# Shaping a minibinder interface on a methyltransferase DNA-binding domain

The target is a Beutenbergiaceae protein containing a methylated-DNA-[protein]-cysteine S-methyltransferase DNA-binding domain. The site is a helical surface of mixed charged and nonpolar side chains, bordered by loops.

The target sequence, which may represent a single domain, is: MSNPRPRGPAVAEAVAAFIECTLDLAAEIPPGRVSTYGRIALEARVRCGRGSARGVGRVMATRGDEIPWWRVVTASGAPAERVGDRALALLREEGTPLVGGRVDLTAALHTFDLGTVVPDDGAADDTADDDIDERERTHA

The starting minibinder, 63 residues long, is: PLTAEDRRYLAENGLEYDYPRQVATRYYRATGSRRLTRRLFRDFLGDDRGDALFDDFEADLAQ

Backbone model:
Amino acid sequence: MSNPRPRGPAVAEAVAAFIECTLDLAAEIPPGRVSTYGRIALEARVRCGRGSARGVGRVMATRGDEIPWWRVVTASGAPAERVGDRALALLREEGTPLVGGRVDLTAALHTFDLGTVVPDDGAADDTADDDIDERERTHA
Amino acid sequence: PLTAEDRRYLAENGLEYDYPRQVATRYYRATGSRRLTRRLFRDFLGDDRGDALFDDFEADLAQ
Repeated sequence: MSNPRPRGPAVAEAVAAFIECTLDLAAEIPPGRVSTYGRIALEARVRCGRGSARGVGRVMATRGDEIPWWRVVTASGAPAERVGDRALALLREEGTPLVGGRVDLTAALHTFDLGTVVPDDGAADDTADDDIDERERTHA
Repeated sequence: PLTAEDRRYLAENGLEYDYPRQVATRYYRATGSRRLTRRLFRDFLGDDRGDALFDDFEADLAQ
């Protein structure tokens, strides 16, 4: 029937999907390129319906050793502070454009391919609003 | 519409003004849904900034 009470399994599945999506996105960044926590978060929203920069940061902190973690940097192009020297050494070895001890984001930002879009399979309540919006505005 | 403050917020979070619009364009083309695209912006940026960015995005689609 209704299941508003047992939401734990659905939330756990969504969190697991976000973690996997974040790891996949980070793994897609090729040598010499980088992305930011915010950009990965937005791409995860598209691919799996959930994403925040804070959430990406948590995944990087707990699972970063599974992916090329040094290719994920802050909005300023700086690596995470705790591992900055190691990250810069790895980025330099890969030929990543650097300026003043930071990644030159203008030159180095990776563009992700069109990913899987999470379908809206639970609430099909107003697709018609999107389709008839112009007609109602014109004739109302 | 996006304010200068909104643009600074996006840049501070690694999201230059055009990146969220590029993602939203891909998302809208895949879903065909203005409603879902607005929700993407709102969920990611909050209601006010999300609506401002969505209004700019939708105006571009109409042209």

The binder's first helix lies along target R39, L42, E43 and V46, while its second helix meets target R45. All structures and binding outcomes described here are computational predictions, not measurements.

## 1. L15→Q

Binder L15, in the first helix, rests against target R39. With glutamine in its place, predicted affinity decreases sharply, and the starting design is retained. The model cannot place the variant reliably, so its contacts are unknown. A polar amide may be a poor substitute for leucine's nonpolar surface here.

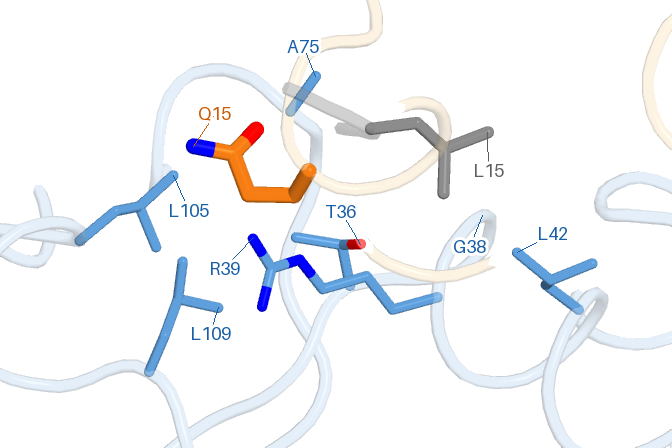
L15→Q laid onto the earlier pose, with the old side chain gray, the new one orange, and target residues including R39, L105 and L109 blue. Here and below, any dashes link polar atoms that lie close in one sampled model; only those that persist from model to model count as bonds in the text.

## 2. Y19→W

In the first helix, Y19 lies against target R39, L42 and E43 and hydrogen bonds to E43. The tryptophan variant ranks lower and is set aside. W19 keeps only the L42 contact. The binder shifts, bringing its L40 against target L42 but detaching its G14, L15 and E16 from target R39. The larger ring probably fits this space poorly.

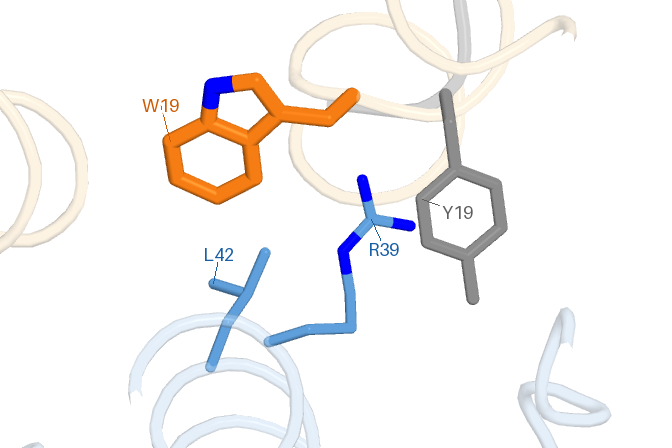
Y19→W beside target R39 and L42, with the old binder laid onto the new pose.

## 3. P20→F

Binder P20, in the first helix, only grazes target L42. Predicted affinity increases with phenylalanine, and this variant becomes the best design so far.

F20 now sits against target L42, as does binder L40, while binder V23 reaches target V46. The backbones of binder N13 and target G38 form a hydrogen bond. Binder G14 loses its bond to target R39, and binder Y19 no longer presses against target E43, although their hydrogen bond remains. The likely benefit is fuller burial of the target's nonpolar patch; removing proline may also relax the helix.

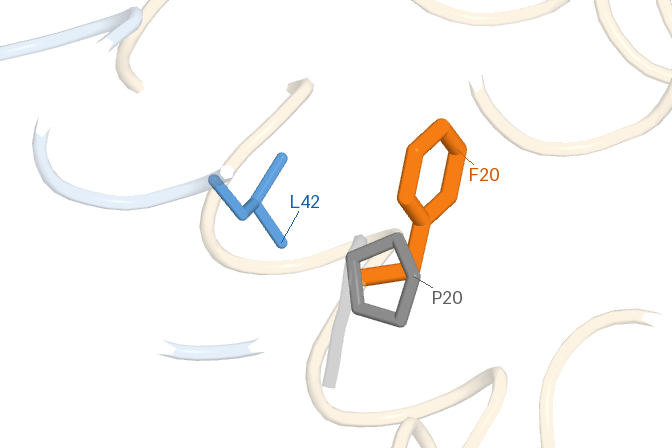
P20→F next to target L42.

## 4. A11→S

A11, in the binder's first helix, makes only glancing contact with target A75. Serine leaves predicted affinity about the same and is not adopted. It stays just as peripheral, while binder L36 gains contact with target D120. The position seems too marginal for an added hydroxyl to matter.

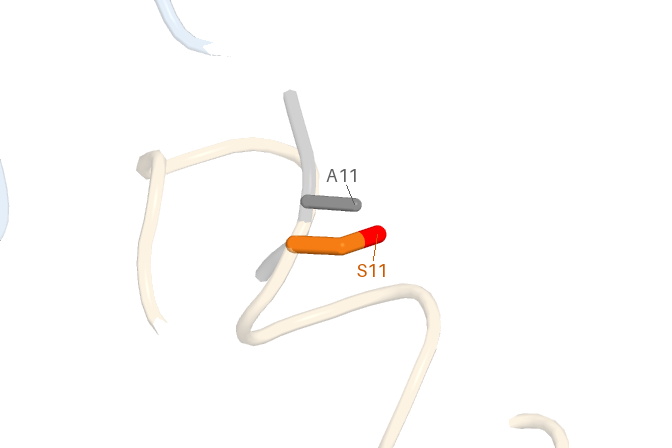
A11→S, with no target residue near enough to draw.

## 5. E16→I

E16 forms a salt bridge from the first helix to target R39. Substituting isoleucine is predicted to be harmful, so glutamate stays. I16 finds no lasting partner, and binder N13 loses its bond to target G38. New contacts, from binder Y19 to target E43 and from the binder's own R39 to target D126, apparently cannot replace the original charge pair.

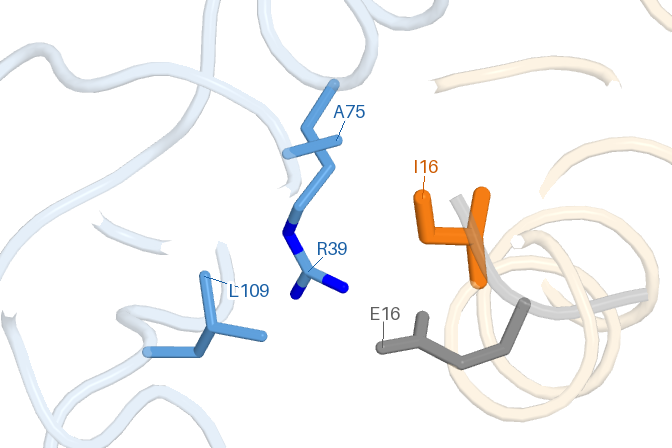
E16→I with target R39, A75 and L109.

## 6. Y19→L

In the best design so far, Y19 touches target R39 and L42 and hydrogen bonds to target E43. With leucine, predicted affinity is much lower, and the substitution is dropped. L19 merely brushes target R39 and L109, although binder L36 gains contact with target D120. Leucine presumably lacks both the reach and the polar tip needed here.

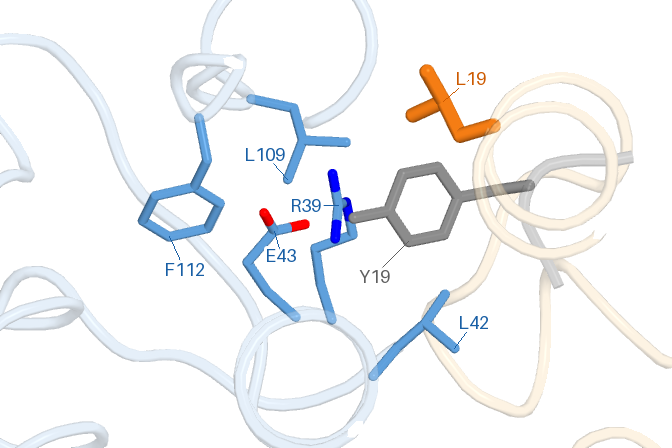
Y19→L among target R39, L42, E43, L109 and F112.

## 7. Y19→F

Phenylalanine removes only the hydroxyl through which binder Y19 bonds to target E43. The variant ranks far lower, so tyrosine remains. The ring still meets target R39, L42 and E43, but the hydrogen bond is gone and the binder moves. All three replacements lose this bond and lower predicted affinity, which suggests that the hydroxyl helps position the helix.

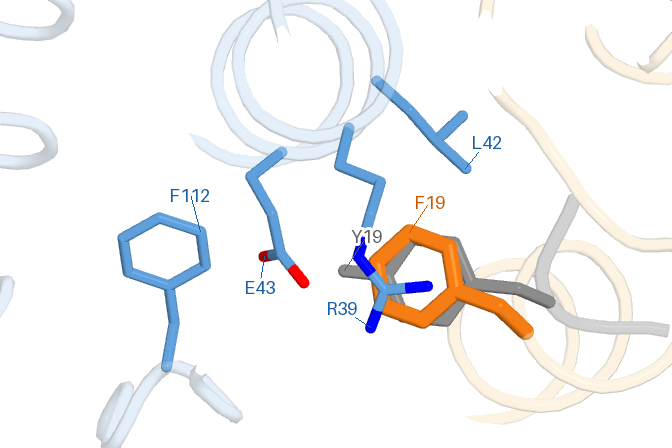
Y19→F with target R39, L42, E43 and F112.

## 8. L15→Y

Binder L15 now lies against target G38 and R39. Tyrosine is predicted to be harmless, but offers no clear gain and is not kept. Y15 contacts target L109 instead, and binder Y19 settles against target E43, while backbone bonds to target G38 and T36 disappear. Taken with the glutamine result, this suggests that a large nonpolar surface matters more here than its exact shape.

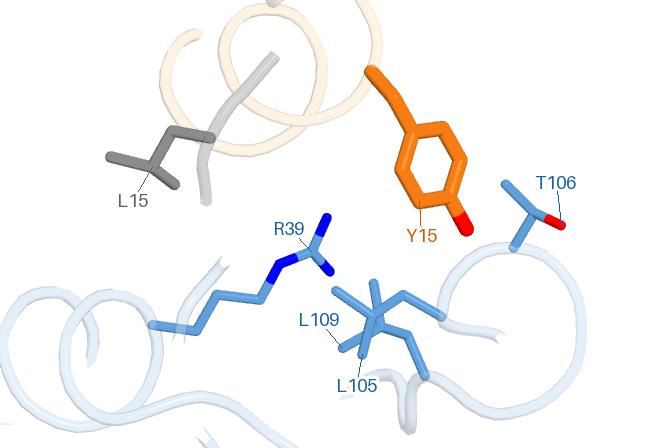
L15→Y near target R39, L105, T106 and L109, with the old binder superimposed on the new pose.

## 9. L40→D

L40, in the second helix, touches target L42 and R45. The aspartate variant is much less likely to bind, by the model, and is discarded. D40 forms a salt bridge with R45 but leaves L42. The binder shifts, its R35 and L36 meeting target V46 as contacts with target G38 and P119 break. The new charge pair probably cannot repay the loss of nonpolar cover over L42.

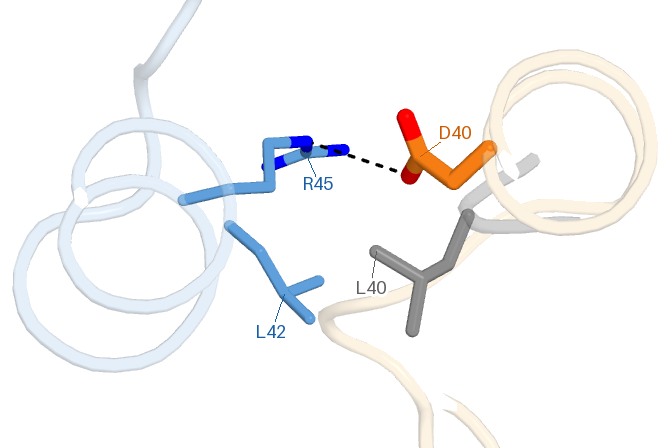
L40→D beside target L42 and R45.

## 10. Y27→K

Y27, late in the first helix, leans on target V46. Lysine causes a large decrease in predicted affinity and is not carried forward. K27 hydrogen bonds to the backbone of target R45 but gives up V46, while binder L36 meets target D120. A charged group likely suits the valine's surroundings poorly.

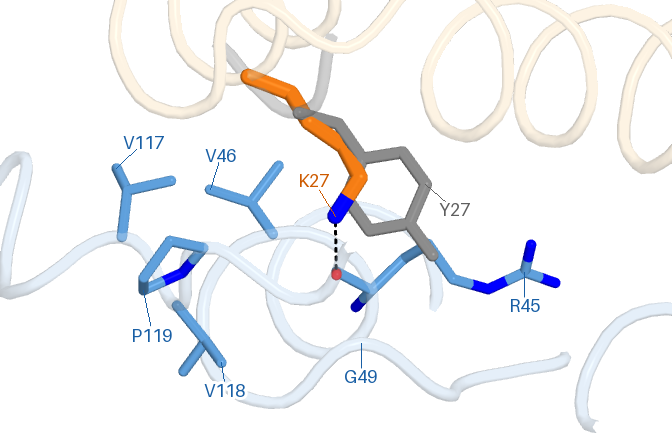
Y27→K with target residues including R45, V46 and V117.

## 11. V23→L

V23 nestles against target L42 and V46 from the first helix. Predicted affinity is lower with leucine, so valine stays. L23 keeps both contacts and also reaches target E43, whose salt bridge with binder R26 is lost. The longer side chain may crowd that charge pair apart.

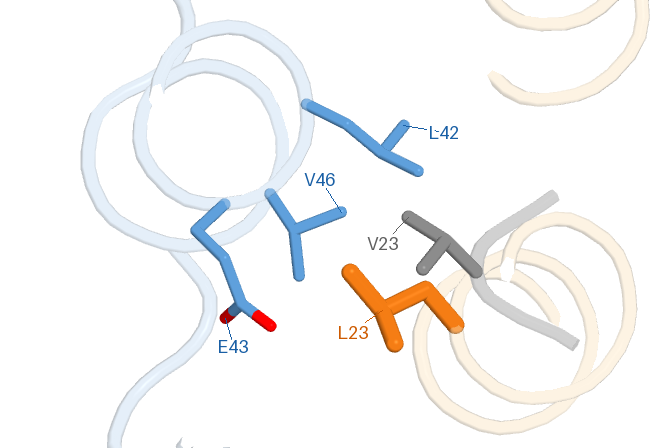
V23→L against target L42, E43 and V46.

## 12. T31→W

T31, toward the end of the first helix, touches target P119. The tryptophan variant ranks far below the best design so far and is rejected. W31 contacts target C48, G49 and P119 and hydrogen bonds to the target backbone at R45 and V46, while binder V23 leaves V46. These richer contacts do not explain the result, though the bulky ring may be hard to accommodate.

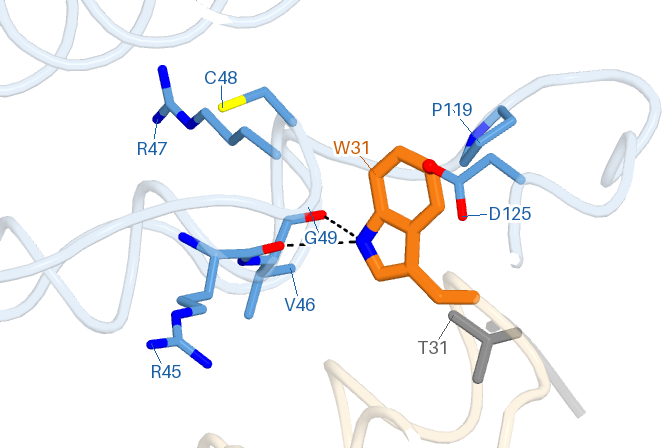
T31→W with target residues including R45, V46, C48, G49 and P119.

## 13. R26→L

From the first helix, R26 forms a salt bridge with target E43 and touches target L114. Predicted affinity decreases with leucine, and arginine is retained. L26 preserves the L114 contact but cannot pair with E43, which points to the charge as the useful feature. This agrees with V23→L, where the same bridge breaks.

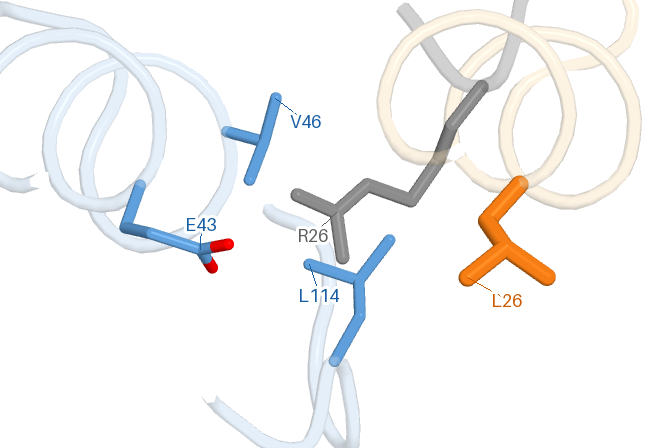
R26→L near target E43, V46 and L114.

## 14. Y27→M

Methionine replaces binder Y27, whose ring lies against target V46. Predicted affinity is essentially unchanged, and tyrosine stays. M27 maintains the V46 contact, although binder V23 loses it and binder T31 leaves target P119. The contrast with lysine suggests that this position needs nonpolar contact, but not necessarily an aromatic ring.

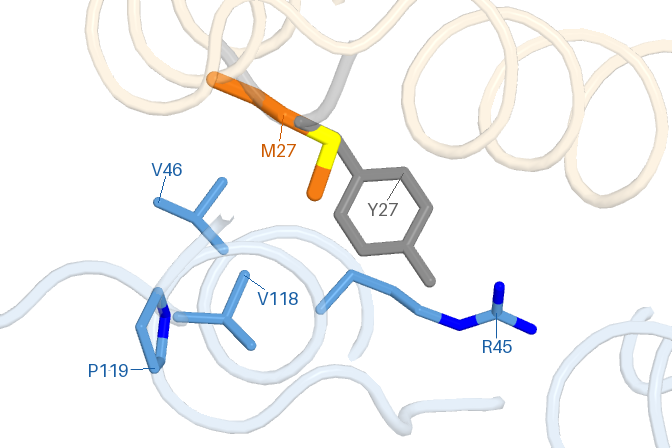
Y27→M with target R45, V46, V118 and P119.

## 15. A11→Y

Binder A11, which just skims target A75, is exchanged for tyrosine. The variant ranks about level with the best design so far and is not adopted. Y11 makes no persistent contact. As with serine, the side chain appears to lie outside the working interface.

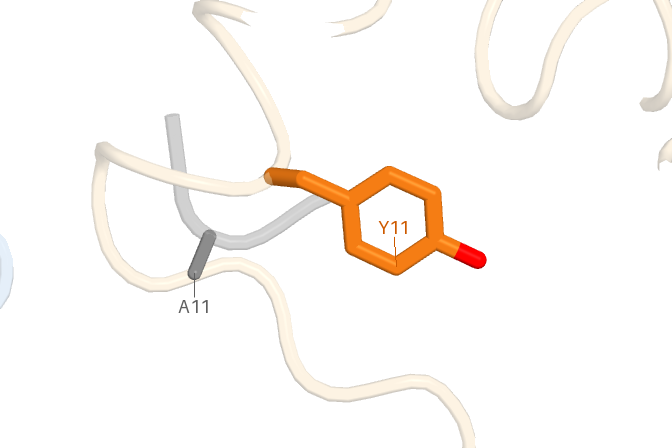
A11→Y, with the old binder laid onto the new pose and no target residue close enough to show.

## 16. D43→W

D43, in the second helix, forms a salt bridge with target R45. Tryptophan is predicted to be harmful and is left out. W43 spreads over target A41, L42 and R45 and bonds to the backbone of target G51. The binder moves, its L40 reaching target V46 and its F44 leaving A41 and L42. Tryptophan seems to sacrifice a charge pair to occupy surface that F44 already covers.

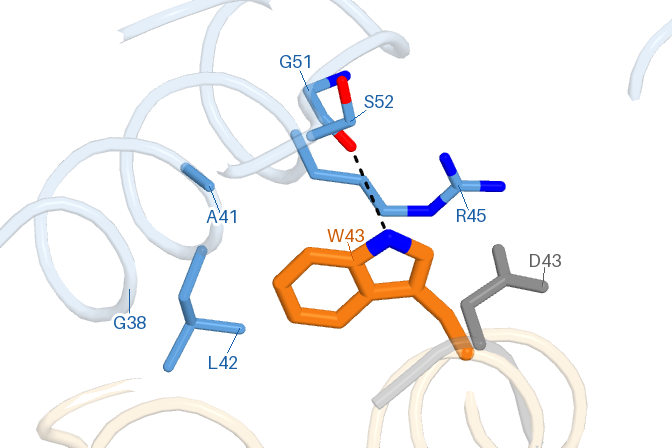
D43→W near target A41, L42, R45 and G51, with the old binder overlaid on the new pose.

## 17. R34→M

R34, in the binder's second helix, has no consistent contact with the target. Methionine is predicted to be neutral and is not kept. M34 likewise finds no partner, which probably explains why removing the charge matters so little.

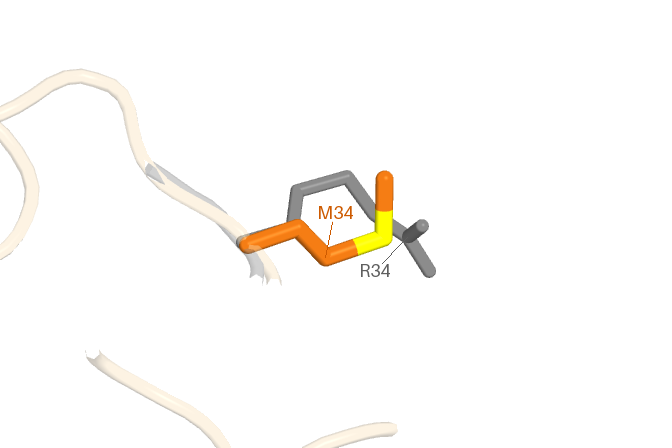
R34→M, with the old binder superimposed on the new pose and no target residue in drawing range.

## 18. A30→K

In the best design so far, first-helix residue A30 does not steadily engage the target. The lysine variant is about as likely to bind, by the model, and alanine remains. K30 reaches target V117, but this peripheral loop contact apparently adds little.

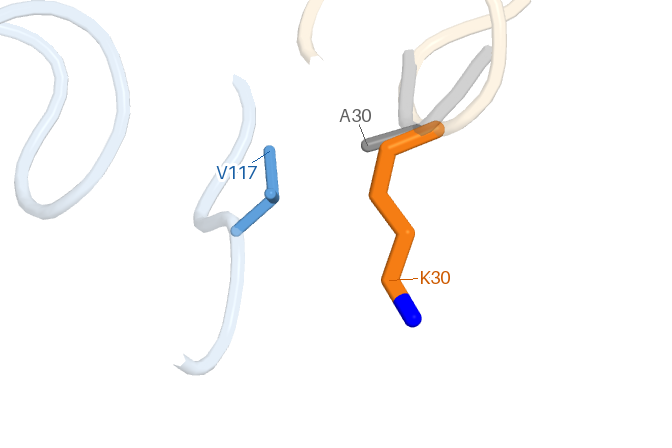
A30→K beside target V117, with the old binder laid onto the new pose.

## 19. G14→S

G14, in the first helix, hydrogen bonds through its backbone to target T36. Predicted affinity is higher with serine, and the substitution is carried forward.

S14 itself makes no stable target contact, and binder N13 loses its bond to target G38. Neighbouring binder L15, however, trades its packing against target G38 and R39 for target L105 and L109, while its backbone bonds to R39. The benefit is probably indirect: serine is less flexible than glycine and may favor a backbone shape that directs L15 toward the two leucines.

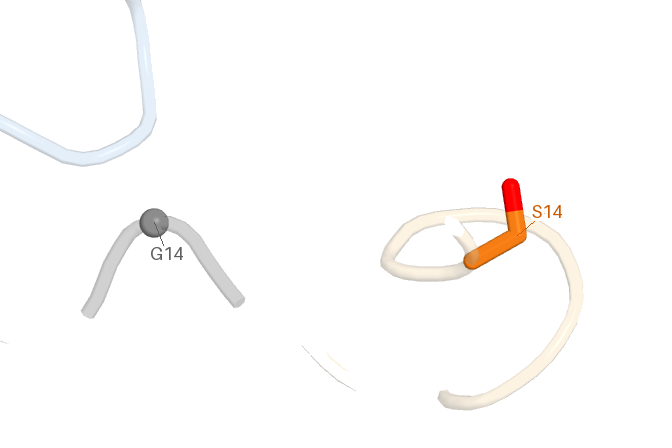
G14→S, with the old binder overlaid on the new pose and no target residue near enough to draw.

## What the target asks of a binder

The best design overall carries G14→S + P20→F, and its predicted affinity is much higher than that of the starting design. The model is confident in its interface.

Its sequence is: PLTAEDRRYLAENSLEYDYFRQVATRYYRATGSRRLTRRLFRDFLGDDRGDALFDDFEADLAQ

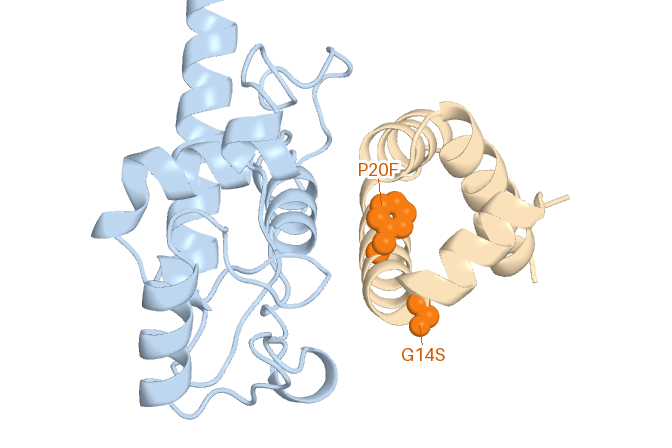
The final complex, with the target pale blue, the binder pale orange, and the side chains of G14→S + P20→F as orange spheres.

The predictions favor a binder that covers target L42 and V46 with well-fitted nonpolar side chains. Binder F20, V23, L40 and F44 supply this cover, with tyrosine or methionine at position 27, although F44 is never itself varied. Binder position 15 suits leucine or tyrosine, and with serine at 14 the leucine reaches target L105 and L109.

Around this core, the predictions favor a partner for each of the target's nearby charges: binder E16 for target R39, binder R26 for target E43, and binder D43 for target R45. Binder position 19 appears to need tyrosine specifically, with its ring against target R39 and L42 and its hydroxyl bonded to E43.

By the model, the changes to avoid are a charge at binder position 27 or 40, glutamine at 15, the loss of those salt bridges or the Y19 hydroxyl, and extra bulk at 19, 23, 31 or 43. Positions 11, 30 and 34 tolerate the substitutions tried but gain nothing from them. Overall, predicted affinity benefits from fuller nonpolar contact that leaves the key side-chain pairings intact.